Q: The target is an arsenate reductase family protein from Undibacterium: MTITIYHNPRCSKSRETLALAEAIASNQQRQLIVVEYLKQPLNEDELRHLWQQTGESLDAFVRTSEEEFATNNLSLADADKVFSAMAVAPKLMQRPVVVVDGRAVICRPPEKIHSLFAEAV

The starting binder is a nanobody, numbered sequentially along its chain: QVQLQESGGGLVQPGGSLRLSCAASGLTSSTYYMSWYRQAPGKERELVATTYSRSDYRQYADSVKGRFTISRDNAKNTVSLQMNSLKPEDTAVYYCNLKEYVDGSFTDYWGQGTQVTVSS

Predicted structure:
């Protein structure tokens, strides 16, 4: 089982989530993949797939307060335009996002990462 | 500096119960994992159970699920492990572990260990 985190080192919630992911990966002897999505942006299809894995509404996945949302005349009613814009302006993507086994969570707050590993006793 | 005080180990018959406790002092962060590990003679140390300070997250080793319960008292910074239906293979030194998040990383602290012996 691989843990993937879409990470922004300048974001404190992303840094804290990475530390939690490292602790979990160590405890469970799992591979951890860190993607700095601002340096290696996802393409439109990858972004749409990632959003679908979160199960969240589009407004949770998109940073609508970013200047690029307004300057590109984006609307949450036009998801295709949002993903096209996000592929060239990756700051529009909410972070951090953690993926395990085809499930993703937007870790705001960081401890939401634990929902990917919760076990009943 | 974080210090861990363990208690509750001992000798018990198969099918019996024990309750381990670990109290932490010297914490500077409200963000930490508290865990129990165990090590039997000739075996590697293994995670038994863990909990997180800021959520209801729990994790158990498969070998103890349904028999062991980890619980946390945040007011006392104490973690407990209720061990029911004990078996000879549960015989080990049990260690309390705390991973404290400070300045962007986790630091591990370990207790001295407490012996649990399950023998007829």

Where do they meet?

A: Mainly at the target's helical stretch from Arg15 to Gln28, along with Glu111, His114 and a nearby loop. All structures and outcomes here are computed, and none has been measured.

Q: What happens with the binder's Arg54 to Asn in CDR2 and Phe106 to Tyr in CDR3?

A: Predicted affinity falls sharply, and no reliable pose emerges. Arg54 only grazes the target's Glu111, whereas Phe106 lies against its Ala19, Leu20 and Ala23. A hydroxyl may suit that nonpolar patch poorly, but either substitution could be responsible.

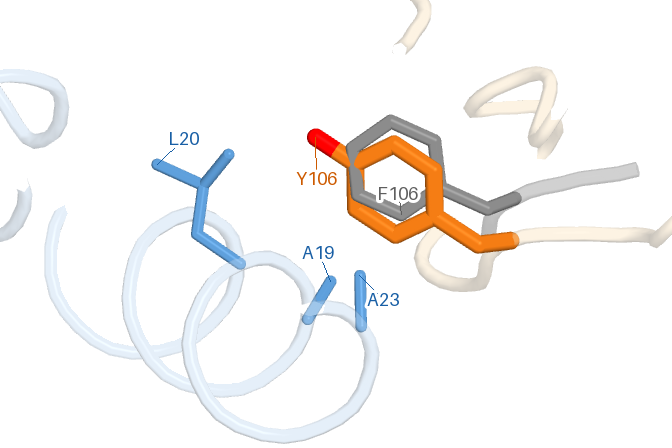
Phe106 to Tyr beside target Ala19, Leu20 and Ala23, with the old side chain gray, the new one orange and target residues blue. In every panel, a dashed line is a polar contact in that particular model; the text counts only contacts that most of the models share.

Q: And Thr28 to Ile and Thr31 to Ile in CDR1, with Asp103 to Gly in CDR3?

A: Predicted affinity rises, making this the best design so far. None of the new residues holds a lasting contact, so the effect may be indirect. The binder's Tyr32 gains a hydrogen bond to target Glu16 and packing against Glu16 and Leu20, while its Tyr52 leaves Leu20.

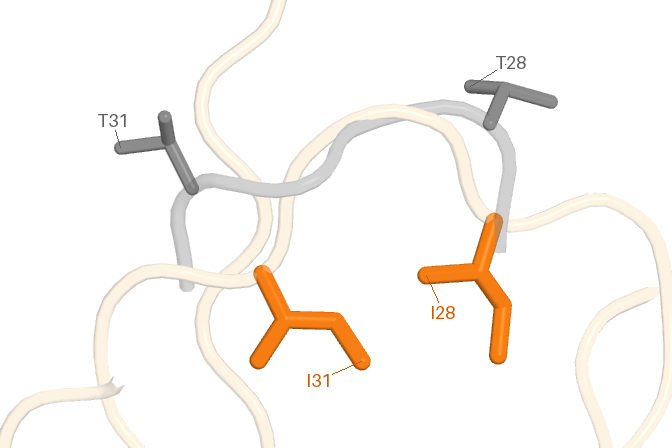
Thr28 to Ile and Thr31 to Ile, with the old binder laid onto the new pose.

Q: What does Glu100 to Leu in CDR3 add?

A: A rise in predicted affinity, so it is carried forward. Neither side chain engages the target, but the surroundings rearrange. The binder's Tyr52 regains Leu20 and hydrogen-bonds to Glu111, its Tyr57 hydrogen-bonds to Gln28, and Tyr32 loses its recent contacts. Leucine may act through the loop's shape.

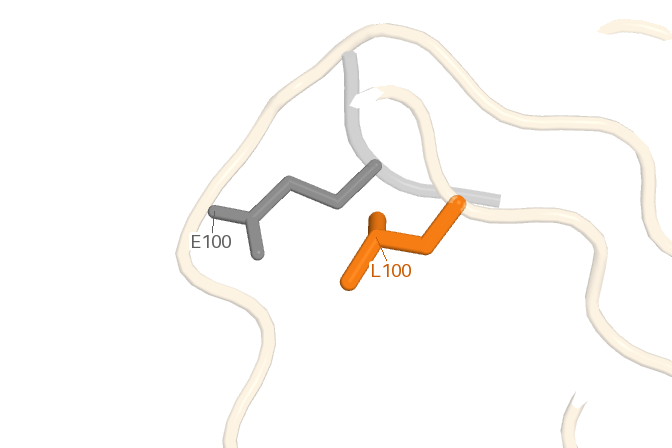
Glu100 to Leu, with no target residue close enough to draw.

Q: How about Thr107 to Glu in CDR3?

A: Predicted affinity holds steady, and threonine stays. Neither residue makes a lasting target contact, so the added charge apparently has little to act on.

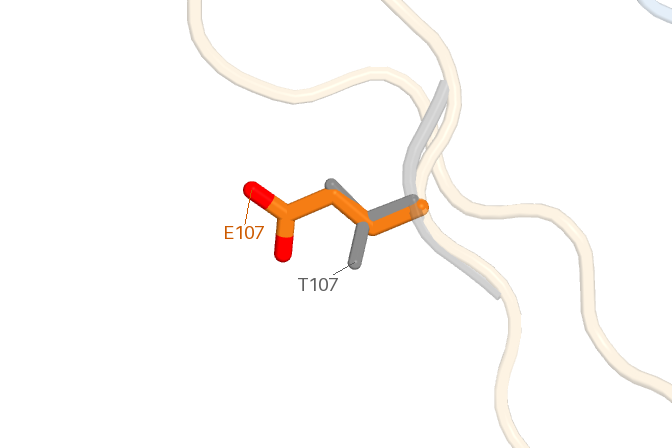
Thr107 to Glu, with no target residue close enough to draw.

Q: Gly103 to Ser?

A: This leaves predicted affinity about level, and glycine is retained. Both sit clear of the target. The bond from the binder's Tyr57 to target Gln28 disappears, seemingly at little cost.

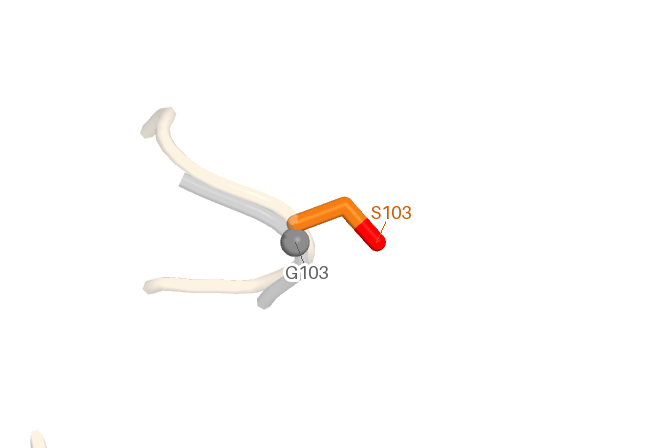
Gly103 to Ser, with no target residue close enough to draw.

Q: What if Val102 to Ile accompanies Thr107 to Glu?

A: Predicted affinity hardly moves, and neither is adopted. Both CDR3 positions remain off the interface, so isoleucine's extra carbon buries no target surface.

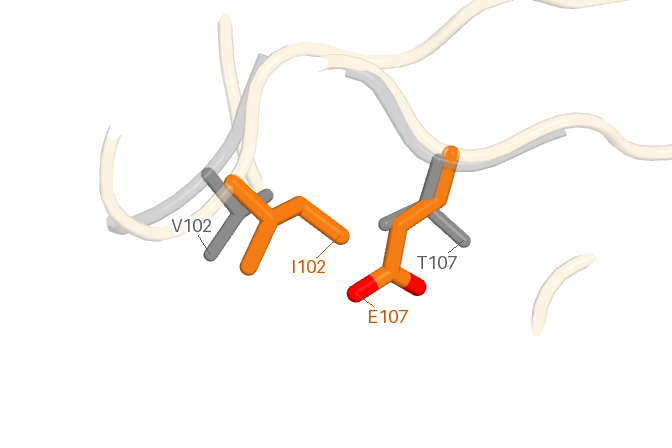
Val102 to Ile and Thr107 to Glu, with no target residue close enough to draw.

Q: And Tyr101 to Leu with Asp108 to Ser, both in CDR3?

A: Predicted affinity falls, so both are dropped. Tyr101 rests against target Ala19, a contact leucine does not keep, and position 108 is uninvolved either way. The binder's Lys99 switches its hydrogen bond from Ser26 to Asn27, and Tyr57 loses its bond to Gln28. The cost cannot be assigned to one substitution.

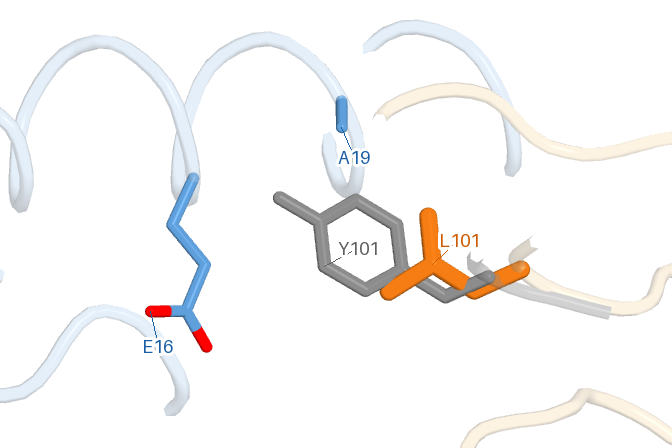
Tyr101 to Leu beside target Glu16 and Ala19.

Q: What about Ser35 to Asn in CDR1 with Tyr101 to Val?

A: Predicted affinity rises, and this becomes the best design so far. Ser35 only brushes target Asn27, while the longer asparagine reaches it with a hydrogen bond. Val101 just skims Ala19 and Leu20, so a ring there appears dispensable.

Elsewhere, the binder's Tyr33 gains packing against Ile24, and Lys99 leans on Ser26 while moving its hydrogen bond to Asn27. Phe106 leaves Ala19, and the Tyr57 bond to Gln28 goes. The substitutions arrive together, so neither earns sole credit.

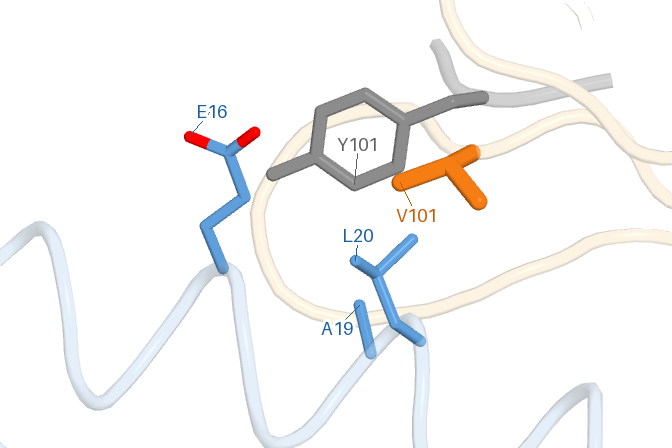
Tyr101 to Val beside target Glu16, Ala19 and Leu20.

Q: How do Ser55 to Ala and Tyr57 to Asp in CDR2 fare?

A: There is a steep fall in predicted affinity, with no dependable pose. Ser55 has only slight contact with target His114, but Tyr57 packs against it. Aspartate removes that broad surface and brings negative charge toward target Glu119, a plausible but unproven cause.

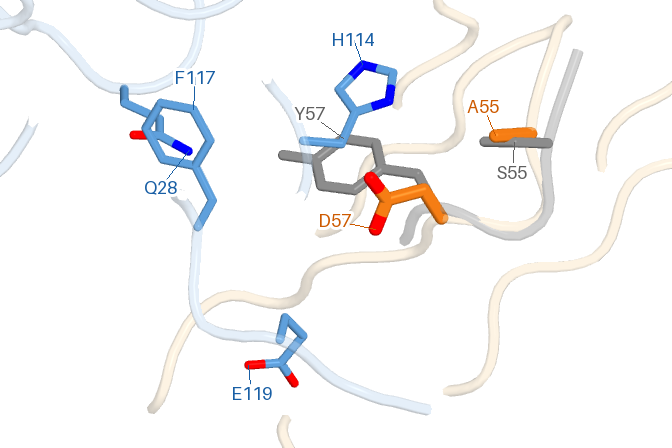
Ser55 to Ala and Tyr57 to Asp, laid onto the earlier pose near target Gln28, His114, Phe117 and Glu119.

Q: Suppose Ile31 to Thr, Asn35 to Ser and Leu100 to Glu restore those starting residues?

A: Predicted affinity is much the same, and the best design so far stands. Position 31 stays at the fringe near target Leu20, position 100 stays uninvolved, and serine gives up the hydrogen bond to Asn27. That bond seems optional here, and the contacts do not explain why Leu100 helps earlier yet can now be spared.

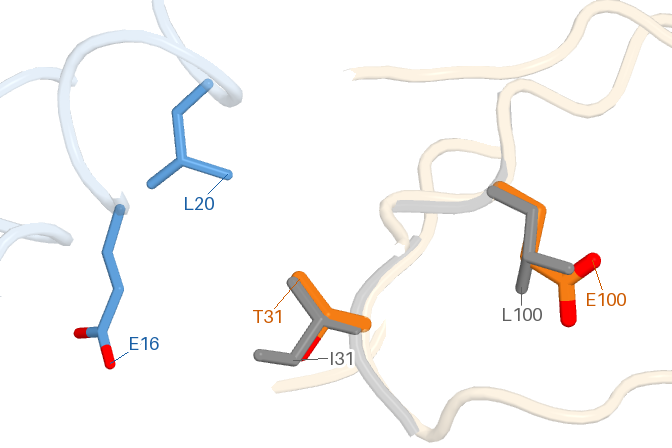
Ile31 to Thr and Leu100 to Glu, with target Glu16 and Leu20.

Q: What comes of Tyr33 to Asp, Ser55 to Leu and Ser105 to Ala?

A: Predicted affinity falls a long way, and the binder finds no convincing pose. Its Tyr33, in CDR1, covers target Leu20, Ala23, Ile24 and His114 and hydrogen-bonds to that histidine. The serines are marginal, Ser55 at His114 and Ser105 at Ala19 and Glu22. A charge on the greasy patch is the likeliest problem, though leucine could also crowd His114.

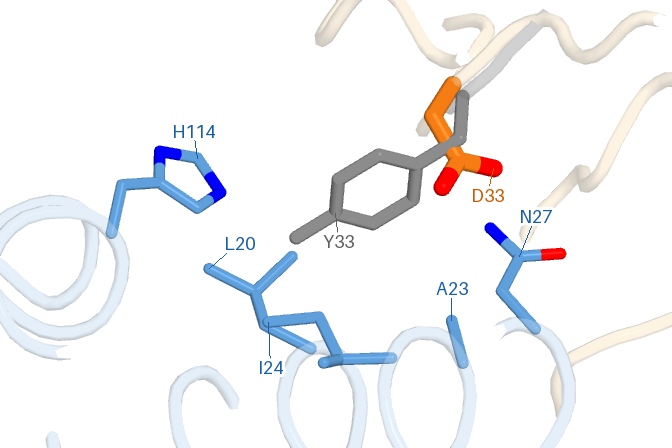
Tyr33 to Asp, laid onto the earlier pose near target Leu20, Ala23, Ile24, Asn27 and His114.

Q: And Phe106 to Arg alone?

A: Predicted affinity falls heavily. Phenylalanine lies across target Glu22, Ala23 and Ser26, whereas arginine only grazes Glu22. The pose shifts, and the binder's framework Tyr37 loses its hydrogen bond to Asn27. An opposite charge apparently cannot replace a flat, nonpolar ring against this helix.

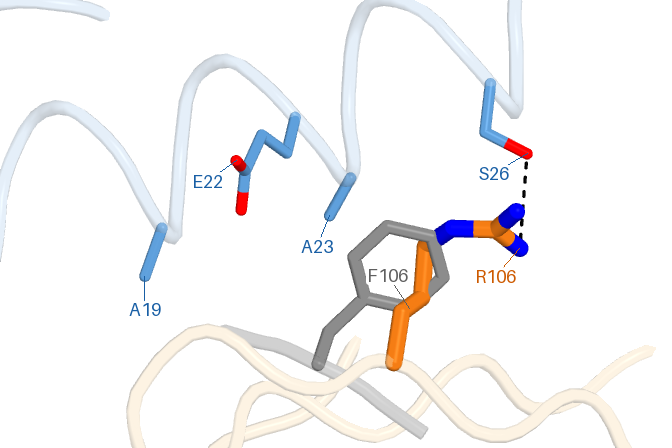
Phe106 to Arg beside target Ala19, Glu22, Ala23 and Ser26.

Q: What about Tyr33 to Phe, Ser55 to His and Phe106 to Val?

A: The fall in predicted affinity is large, and no trustworthy pose remains. Phe33 lacks the hydroxyl for bonding to target His114, His55 adds bulk beside that residue, and Val106 offers less surface to the helix around Ala23. Any of these could contribute.

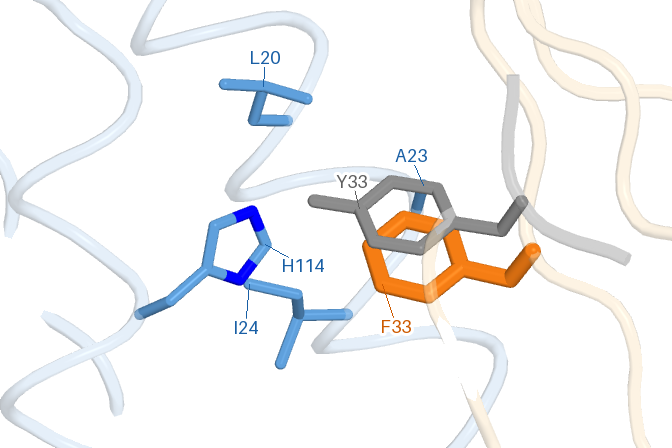
Tyr33 to Phe beside target Leu20, Ala23, Ile24 and His114.

Q: Gly103 to Asp, its starting residue?

A: Predicted affinity is essentially unchanged, so glycine remains. It merely brushes target Ala19, and aspartate makes no lasting contact. With serine also neutral, this position looks tolerant.

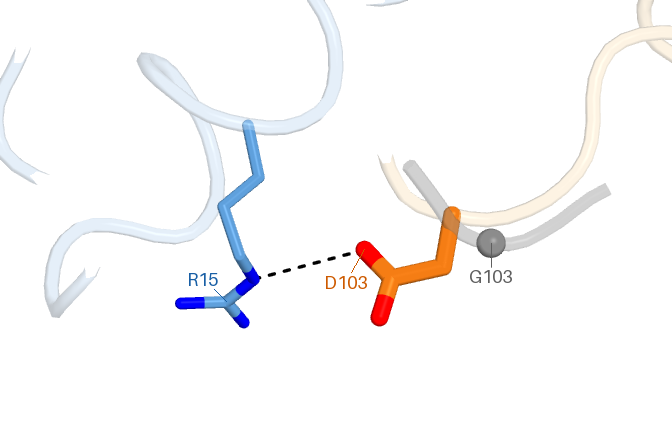
Gly103 to Asp near target Arg15.

Q: And Tyr57 to Ile?

A: Predicted affinity falls, and tyrosine stays. Isoleucine still packs against target His114, so the contacts alone do not explain the loss. A flat aromatic ring may fit the histidine better than a branched chain does.

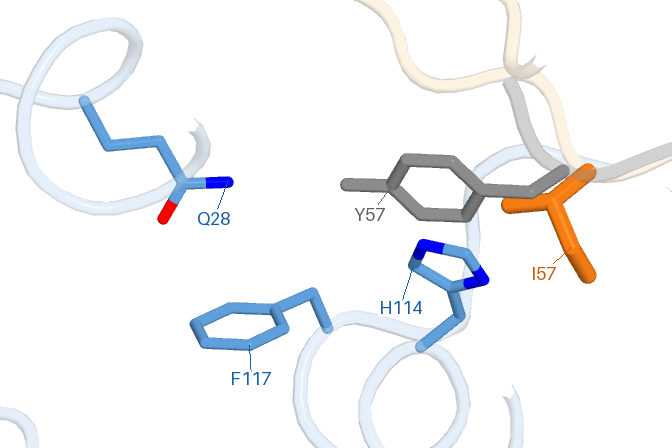
Tyr57 to Ile beside target Gln28, His114 and Phe117.

Q: Which design is best overall?

A: The one carrying Ile28, Ile31, Asn35, Leu100, Val101 and Gly103, with a confidently modelled interface and predicted affinity far above the start: QVQLQESGGGLVQPGGSLRLSCAASGLISSIYYMNWYRQAPGKERELVATTYSRSDYRQYADSVKGRFTISRDNAKNTVSLQMNSLKPEDTAVYYCNLKLVVGGSFTDYWGQGTQVTVSS

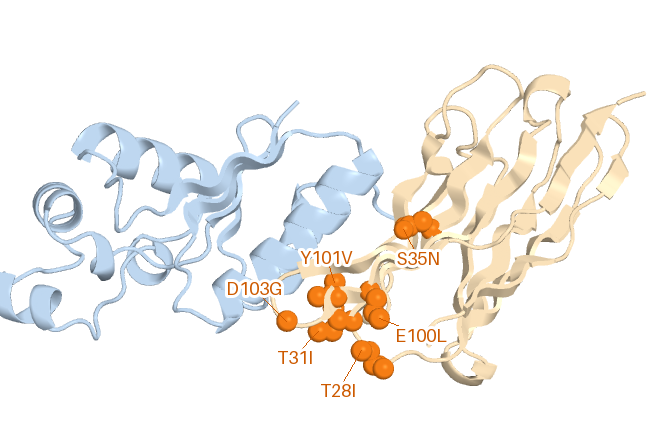
The final complex, target pale blue and binder pale orange, with side chains that differ from the start as orange spheres.

Q: What does this target want from a binder?

A: The predictions favor aromatic side chains at the core. The binder's Tyr33 and Tyr52 cover target Leu20 and His114, hydrogen-bonding to His114 and Glu111 respectively. Tyr57 flanks His114, and Phe106 lies over Ala23. Single substitutions support the rings at 57 and 106, while the evidence for Tyr33 comes from combinations and Tyr52 is untested.

Around that core, they favor polar partners: the binder's Tyr37, Lys99 and optionally Asn35 for target Asn27, and its Gln59 for Gln28. Valine serves at binder position 101, and 102, 103 and 107 tolerate the changes tried. The things to avoid are charged or nonaromatic replacements for the core rings and, less certainly, bulk at position 55.